# Reading a minibinder interface on an SMI1/KNR4 family protein

The surface covered by this binder has two neighbouring parts. One is a stretch of strands that displays methionines, an isoleucine and a histidine, with glutamates around them. The other is a set of loops offering exposed backbone and several aspartates. It belongs to an SMI1/KNR4 family protein from an unclassified Butyrivibrio, and the sequence may represent just one domain.

Target sequence: MNVFNLINKKYKEKISLQEPLNCDDTLPKELIAILGHSNGIMEIMIHPKTGEMMEIGWIIYPYDEIKKWSSYYQNKYGLSGVVFSDDGAGNPFYLFDGKVYEYDPIDNESELIADSLEEFFRN

Starting minibinder, 63 residues: GSVRRYRMGKSRENYAELIVDTEKGEVTVKVREGDVITRYLFDLKDYDDALALVLDIYRDRFR

Predicted structure:
Amino acid sequence: MNVFNLINKKYKEKISLQEPLNCDDTLPKELIAILGHSNGIMEIMIHPKTGEMMEIGWIIYPYDEIKKWSSYYQNKYGLSGVVFSDDGAGNPFYLFDGKVYEYDPIDNESELIADSLEEFFRN
Amino acid sequence: GSVRRYRMGKSRENYAELIVDTEKGEVTVKVREGDVITRYLFDLKDYDDALALVLDIYRDRFR
């Protein structure tokens, strides 16, 4: 299944889309495919009193943020992989060898979260 | 399981979090500003009040 469709389903379409980007890059193919649909995807919540649609964080970083944060964590912490999101509290999610990890920069520890990006977004 | 978390913030020291525990019937709004952690506890029936609070804090302090 297309990971973009899994994201739509998991978040019940409460997402904010951006202009597509067709990048010519060595990023993982499933991430390139997502960017081709939307250059970054934000999670939305609706304020229950005002009805305001509020973007609360990146589900998928836009291309420039992927490159920036991947380089940052490589340079500062020696982290090998592609940073594509975070947990909203400064702990990045990254792809390495097809698997999804979460990195804790305080303890310098990685946790395997999912065996693939597809599994990461499958419920 | 029974616990869902929605974190929204800029860093490990500056974020708001909505924590929904359906098994205990509780919703917590956790706010971290530096070393200070504040928690607001709600019954699950007051979910909309908790959500409004966390979104107001996020908008005003961490967005």
């Amino acid at each position: 299944m297309n990971v973009f469709n899994l994201i739509n389903k998991k978040y019940k379409e409460k997402i904010s889309l951006q202009e597509p980007l067709n990048c010519d890059d060595t990023l993982p193919k499933e991430l390139i495919a997502i960017l081709g649909h939307s250059n970054g995807i934000m999670e939305i919540m609706i304020h229950p009193k005002t009805g305001e649609m509020m973007e609360i964080g990146w589900i998928i970083y836009p291309y420039d943020e992927i490159k920036k944060w991947s380089s940052y964590y490589q340079n500062k912490y020696g982290l090998s992989g592609v940073v594509f999101s975070d947990d909203g509290a400064g702990n990045p999610f990254y792809l390495f060898d097809g698997k999804v990890y979460e990195y804790d920069p305080i303890d310098n520890e990685s946790e395997l979260i999912a065996d693939s990006l597809e599994e990461f977004f499958r419920n | 399981g029974s616990v869902r978390r929605y974190r929204m913030g800029k860093s490990r020291e500056n974020y708001a979090e909505l924590i929904v525990d359906t098994e205990k019937g509780e919703v917590t709004v956790k706010v971290r500003e530096g070393d200070v952690i504040t928690r607001y506890l709600f019954d699950l029936k007051d979910y909309d009040d908790a959500l409004a609070l966390v979104l107001d804090i996020y908008r005003d302090r961490f967005r």

All structures here are computed, and the effect of each replacement is inferred from those predictions rather than measured. Each variant is compared with the baseline, meaning the best design up to that point.

## 1. R59K

Q: Binder R59, in the helix, lies against target M54. What happens with lysine in its place?

A: Predicted binding is about the same, and the baseline stays. K59 keeps the M54 contact and adds a salt bridge to target E52, with no evident gain. Either long, positive side chain seems to suit this spot.

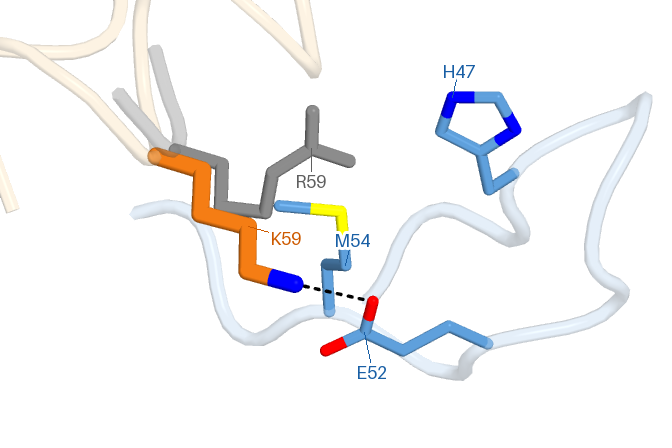
R59K near target H47, E52 and M54, with the old side chain in gray, the new one in orange and target residues in blue. Dashes in these pictures mark polar contacts in a single prediction; a bond that most other predictions lack is treated as absent in the text.

## 2. Y15K

Q: Binder Y15, in the second strand, rests on target A89. How does lysine compare?

A: Predicted binding is weaker, so Y15 stays. K15 still reaches A89, but binder Y58 loses contact with target I56. A broad ring probably supports the surrounding packing better than a flexible, charged chain.

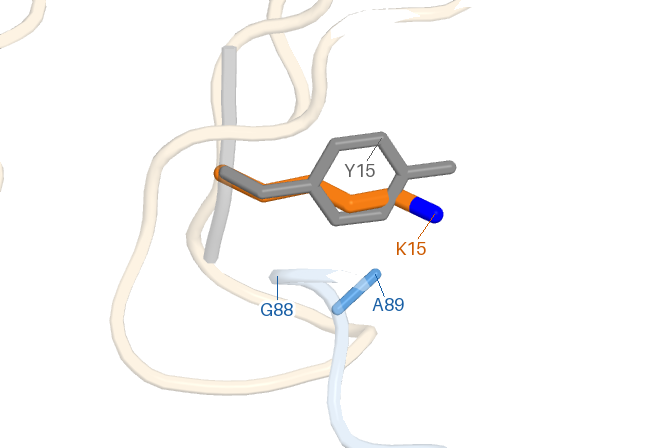
Y15K beside target G88 and A89.

## 3. L55A

Q: From the helix, binder L55 nestles against target M45, H47 and M54. What does alanine do here?

A: Predicted binding becomes much weaker, and the variant is set aside. The complex has no reliable modelled arrangement from which to read contacts. A methyl group likely leaves empty much of the space that leucine fills.

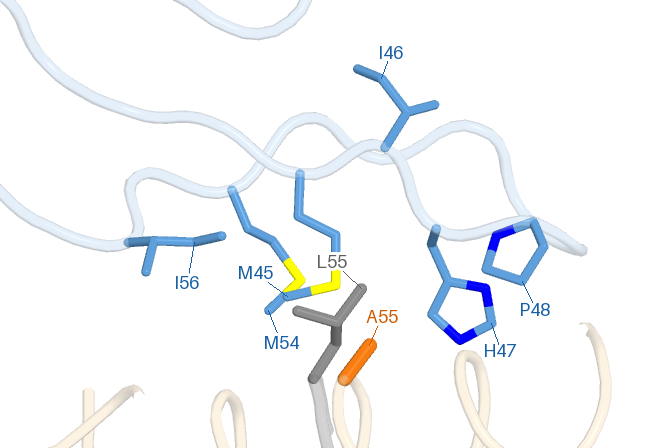
L55A among target M45, H47, M54 and their neighbours.

## 4. L55P

Q: What if proline replaces binder L55 against target M45, H47 and M54?

A: This gives much weaker predicted binding, and the binder cannot be placed with confidence. Proline lacks both leucine's reach and the backbone NH that a helix uses for hydrogen bonding, so packing and helix shape may both suffer. The baseline holds.

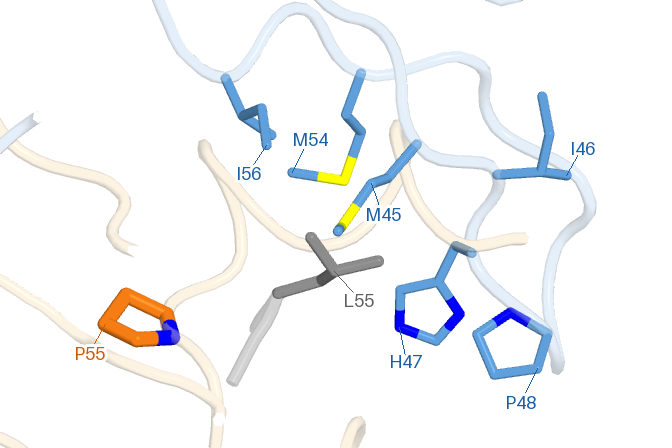
L55P laid onto the earlier design's pose, near target M45, H47 and M54.

## 5. L55Q

Q: Glutamine is close to leucine in size, but polar. How does it fare at binder L55, facing target M45, H47 and M54?

A: Predicted binding is again much weaker, with no trustworthy placement, and leucine stays. Burying an amide between methionines is probably costly. Together, the replacements here suggest a need for both bulk and nonpolar character.

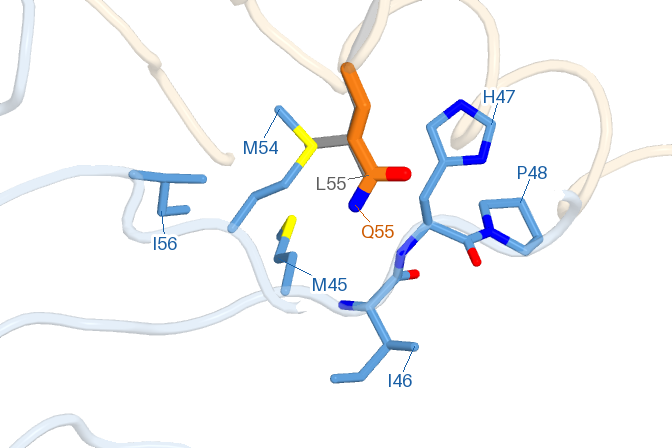
L55Q superimposed on the earlier design's pose, near target M45, H47 and M54.

## 6. K10S

Q: Binder K10, in the first strand, only grazes target G88. What follows from shortening it to serine?

A: Predicted binding hardly moves, and the baseline is kept. S10 brushes G88 just as lightly, suggesting that the lysine side chain contributes little.

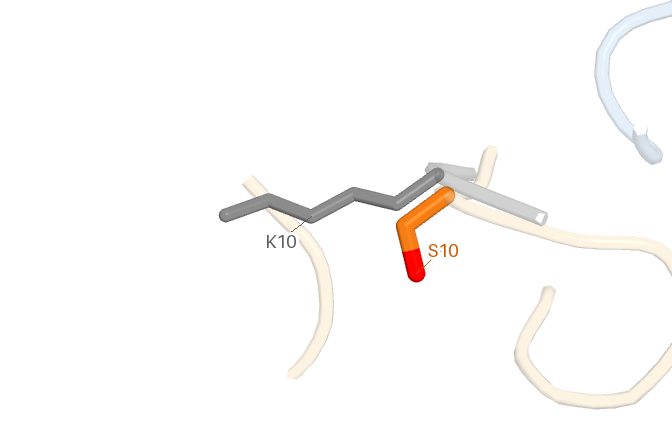
K10S, with no target residue close enough to draw.

## 7. Y6W

Q: Binder Y6, also in the first strand, leans on target M45. What does tryptophan change?

A: Predicted binding is stronger, and this variant becomes the baseline. W6 keeps the M45 contact and adds a hydrogen bond to target E43. The indole seems well matched to this boundary, offering a wide face to the methionine and an NH to the glutamate.

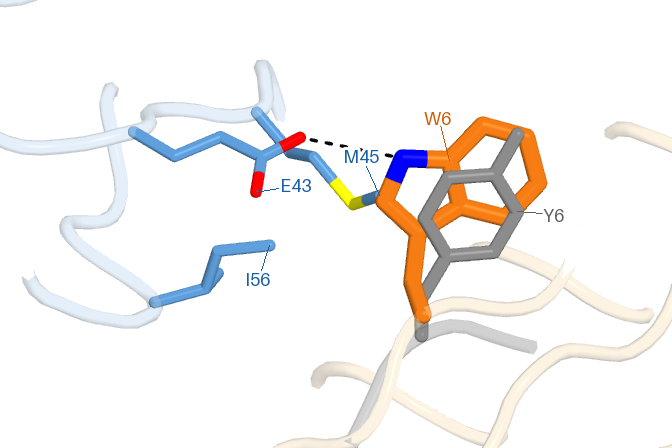
Y6W with target E43, M45 and I56.

## 8. G9A

Q: Binder G9, in the first strand, makes a backbone-to-backbone hydrogen bond with target G88. What is the effect of alanine?

A: Predicted binding is much weaker, so glycine remains. A9 touches target G88 and A89, but the backbone bond disappears. Binder R7 loses its salt bridge to target D87 and its G88 contact, and binder Y15 leaves A89, although binder R59 gains a salt bridge to target E52. Even a methyl group appears to push the backbones apart.

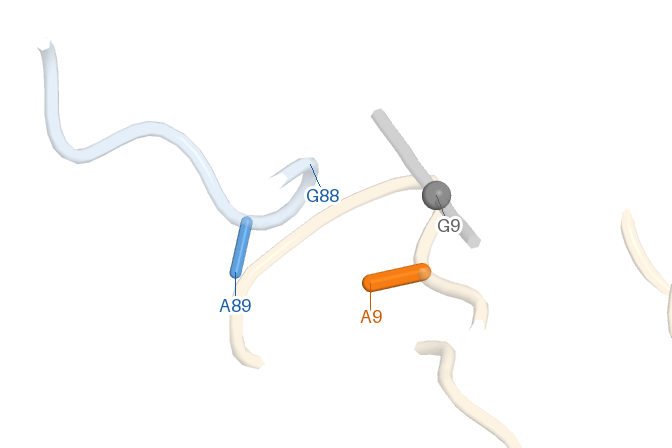
G9A against target G88 and A89.

## 9. G9T

Q: Threonine is generally comfortable in strands. What happens when it replaces binder G9, the backbone partner of target G88?

A: The result is much weaker predicted binding, and the baseline stands. T9 presses on target G88 and A89 without the backbone bond. Binder R7 again loses target D87 and G88, and binder R12 loses a backbone bond to A89. New links from R12 to target N91 and binder R59 to target E52 do not compensate. There is probably no room for a side chain.

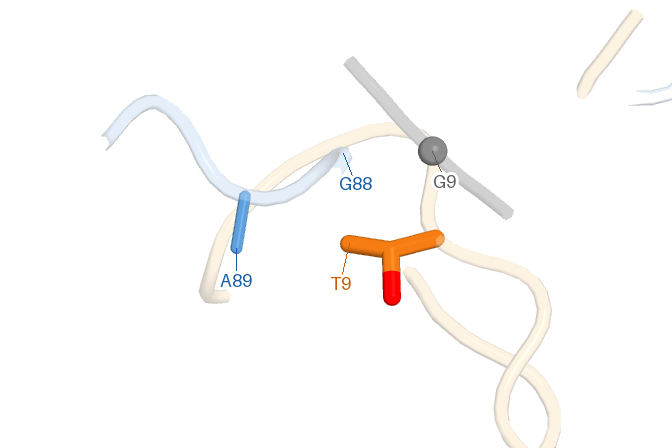
G9T against target G88 and A89.

## 10. K24R

Q: Binder K24 sits in a loop with no consistent target contact. Does arginine make a difference?

A: Predicted binding is essentially unchanged, as is the baseline. R24 makes no lasting contact either, which fits a conservative replacement away from the interface.

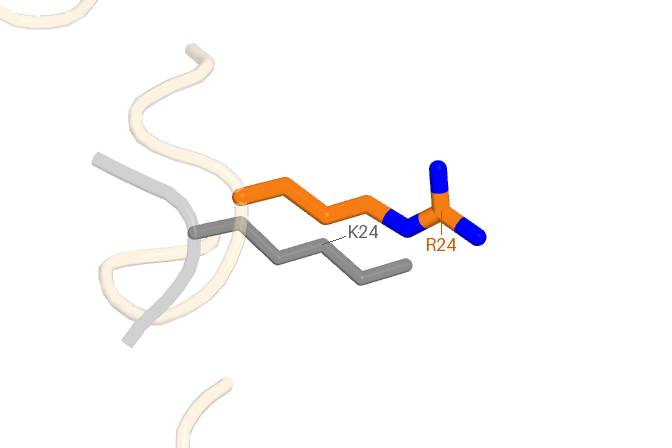
K24R, with no target residue within drawing range.

## 11. A52F

Q: Binder A52, in the helix, sits against target P48 and K49. How does phenylalanine fare?

A: Predicted binding turns much weaker, and the position of the binder becomes uncertain. The helix likely runs too close to this target loop to admit an aromatic ring. Alanine is retained.

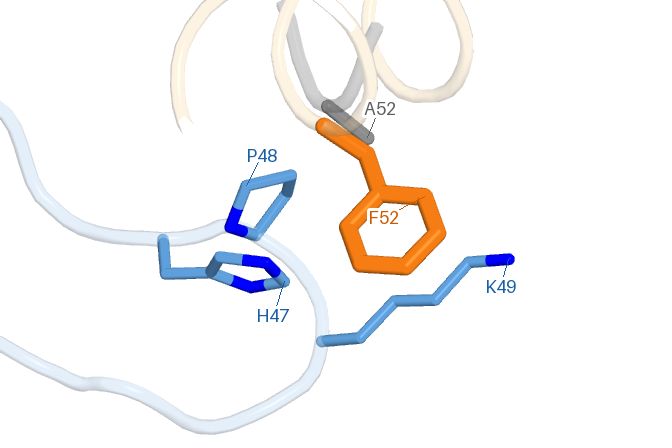
A52F near target H47, P48 and K49.

## 12. M8L

Q: In the baseline, binder M8 reaches from the first strand to target M45 and I56. What about leucine?

A: Predicted binding is weaker, so methionine stays. L8 touches I56 but misses M45, while binder R12 picks up a hydrogen bond to target N91. Both side chains are nonpolar, so methionine's longer, unbranched shape probably makes the difference.

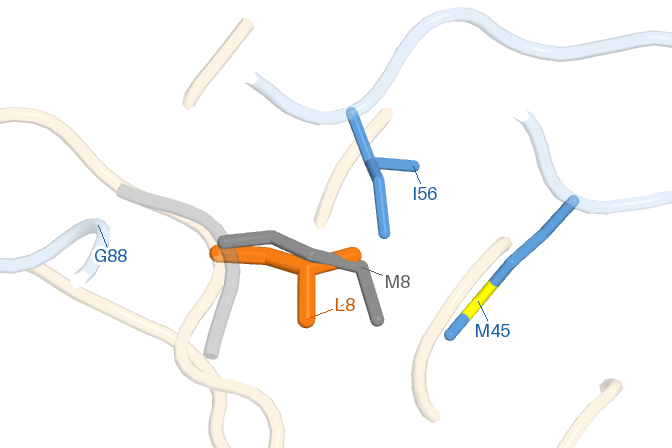
M8L with target M45, I56 and G88.

## 13. R12Q

Q: In the baseline, binder loop residue R12 forms salt bridges with target D104 and D107, touches I106 and bonds backbone to backbone with A89. What does glutamine do?

A: Predicted binding is stronger, and this variant takes over as the baseline, with W6 carried along. Q12 keeps the A89 bond and I106 contact, hydrogen bonds to target N91 and D104, and also rests against N91. A shorter amide that both donates and accepts hydrogen bonds may fit well enough to outweigh the lost salt bridges.

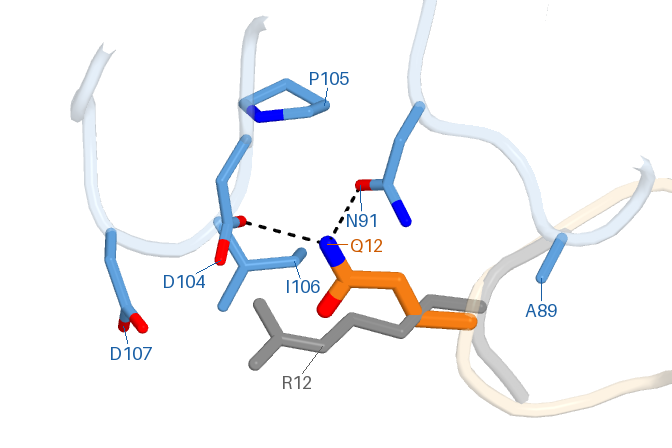
R12Q among target A89, N91, D104, I106 and D107.

## 14. S11N

Q: Binder S11, in the first strand, skims target A89 and G90. How does asparagine compare?

A: There is no real change in predicted binding, and S11 stays. N11 makes the same faint contacts, apparently finding no partner for its amide.

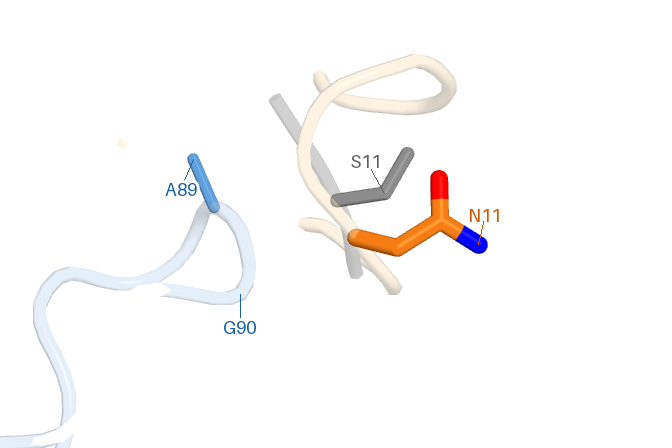
S11N near target A89 and G90.

## 15. Q12I

Q: Binder Q12 hydrogen bonds to target N91, D104 and the A89 backbone, and lies against N91 and I106. What if it becomes isoleucine?

A: Predicted binding is much weaker, so Q12 is kept. I12 retains the backbone bond and touches A89 and I106, but loses N91 and D104. Binder W6 and Y58 also lose their hydrogen bonds to target E43 and E55, while binder R59 gains a salt bridge to target E52. This site seems to need a polar tip, which arginine and glutamine both provide.

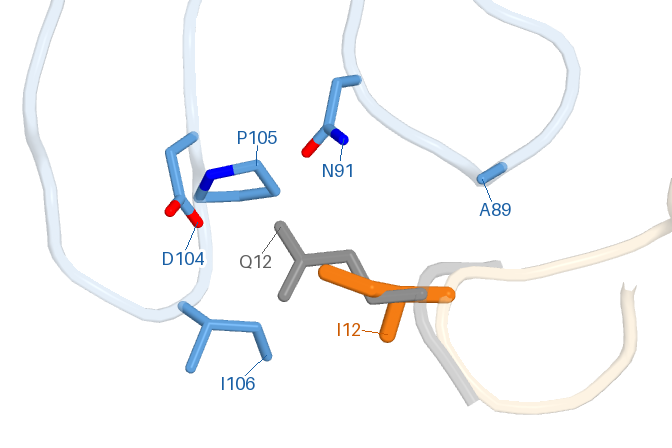
Q12I among target A89, N91, D104 and I106.

## 16. A52P

Q: Binder A52 contacts target P48 in the current baseline. What happens with proline?

A: Much weaker predicted binding leaves the baseline in place. P52 touches target P48 and K49, but binder D48 comes away from P48. Proline may distort the helix and, like phenylalanine, crowd a close approach that suits alanine.

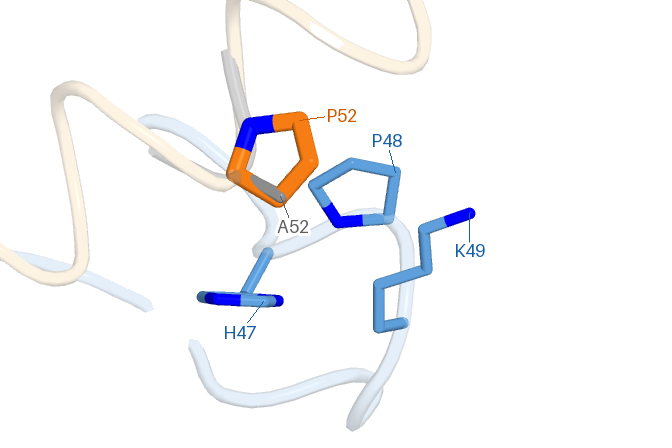
A52P near target H47, P48 and K49.

## 17. R59L

Q: Binder R59 still lies against target M54. How does nonpolar leucine do there?

A: Predicted binding is weaker, and arginine remains. L59 keeps the M54 contact, so contacts alone do not explain the drop. Since lysine is tolerated, positive charge near target E52 may help even without a steady salt bridge.

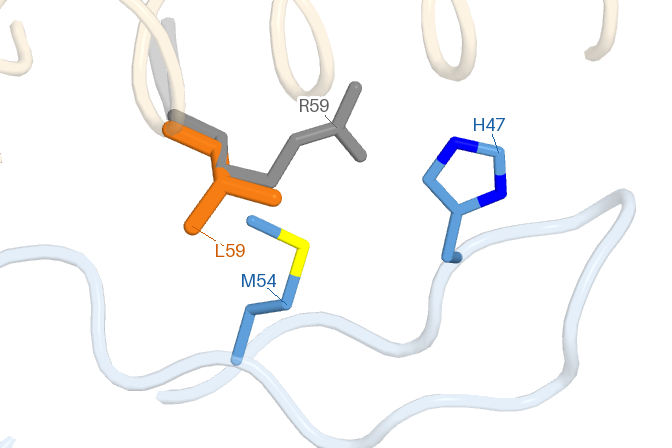
R59L beside target H47 and M54.

## 18. K10P

Q: Binder K10 now lightly brushes target G88 and G90. What does proline do at this strand position?

A: Predicted binding stays about level, and the baseline is unchanged. P10 just skims G90. Proline often disrupts strands, but the backbone here appears to accommodate it.

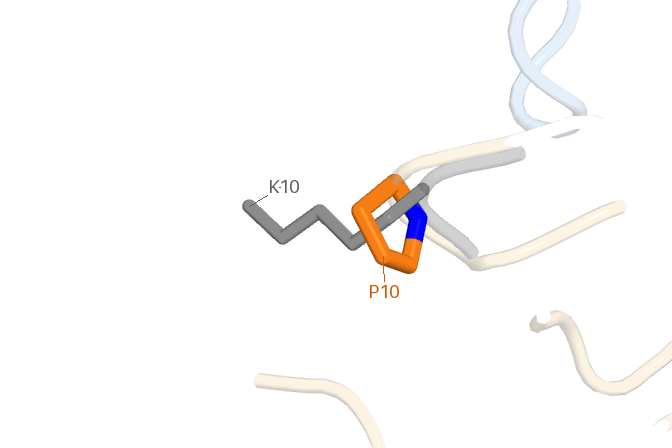
K10P, with no target residue near enough to show.

## The resulting design

The best design carries Y6W and R12Q. Its predicted binding is much stronger than that of the starting design, and its interface is modelled with confidence.

Final sequence: GSVRRWRMGKSQENYAELIVDTEKGEVTVKVREGDVITRYLFDLKDYDDALALVLDIYRDRFR

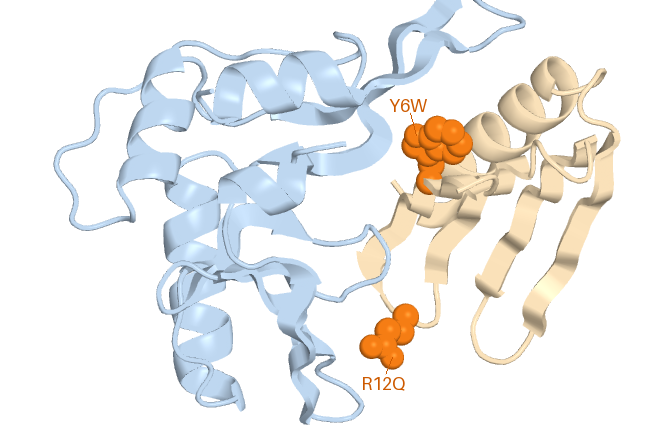
The whole final complex, with the target in pale blue, the binder in pale orange and the side chains changed by Y6W and R12Q as orange spheres.

## What this target wants from a binder

Over the target's strands, the predictions favor nonpolar side chains of the appropriate shape: leucine at binder position 55 against target M45, H47 and M54, and methionine at binder position 8 spanning target M45 and I56. Tryptophan at binder position 6 adds a donor for target E43, and binder position 59 does best long and positive.

Along the target's loops, they favor glycine at binder position 9 for the backbone bond to target G88, glutamine at 12 for target N91 and D104, tyrosine over lysine at 15 against target A89, and a small alanine at 52 against target P48.

Binder R7 pairs with target D87, binder D48 and L51 touch target P48, and binder D56 and Y58 hydrogen bond to target H47 and the E55 backbone, though none of these is tested by replacement. Binder positions 10, 11 and 24 tolerate the changes tried.

The predictions argue against giving binder position 9 a side chain, putting bulk at 52, shrinking 55 or making it polar, placing proline at 52 or 55, and using purely nonpolar side chains at 12 or 59.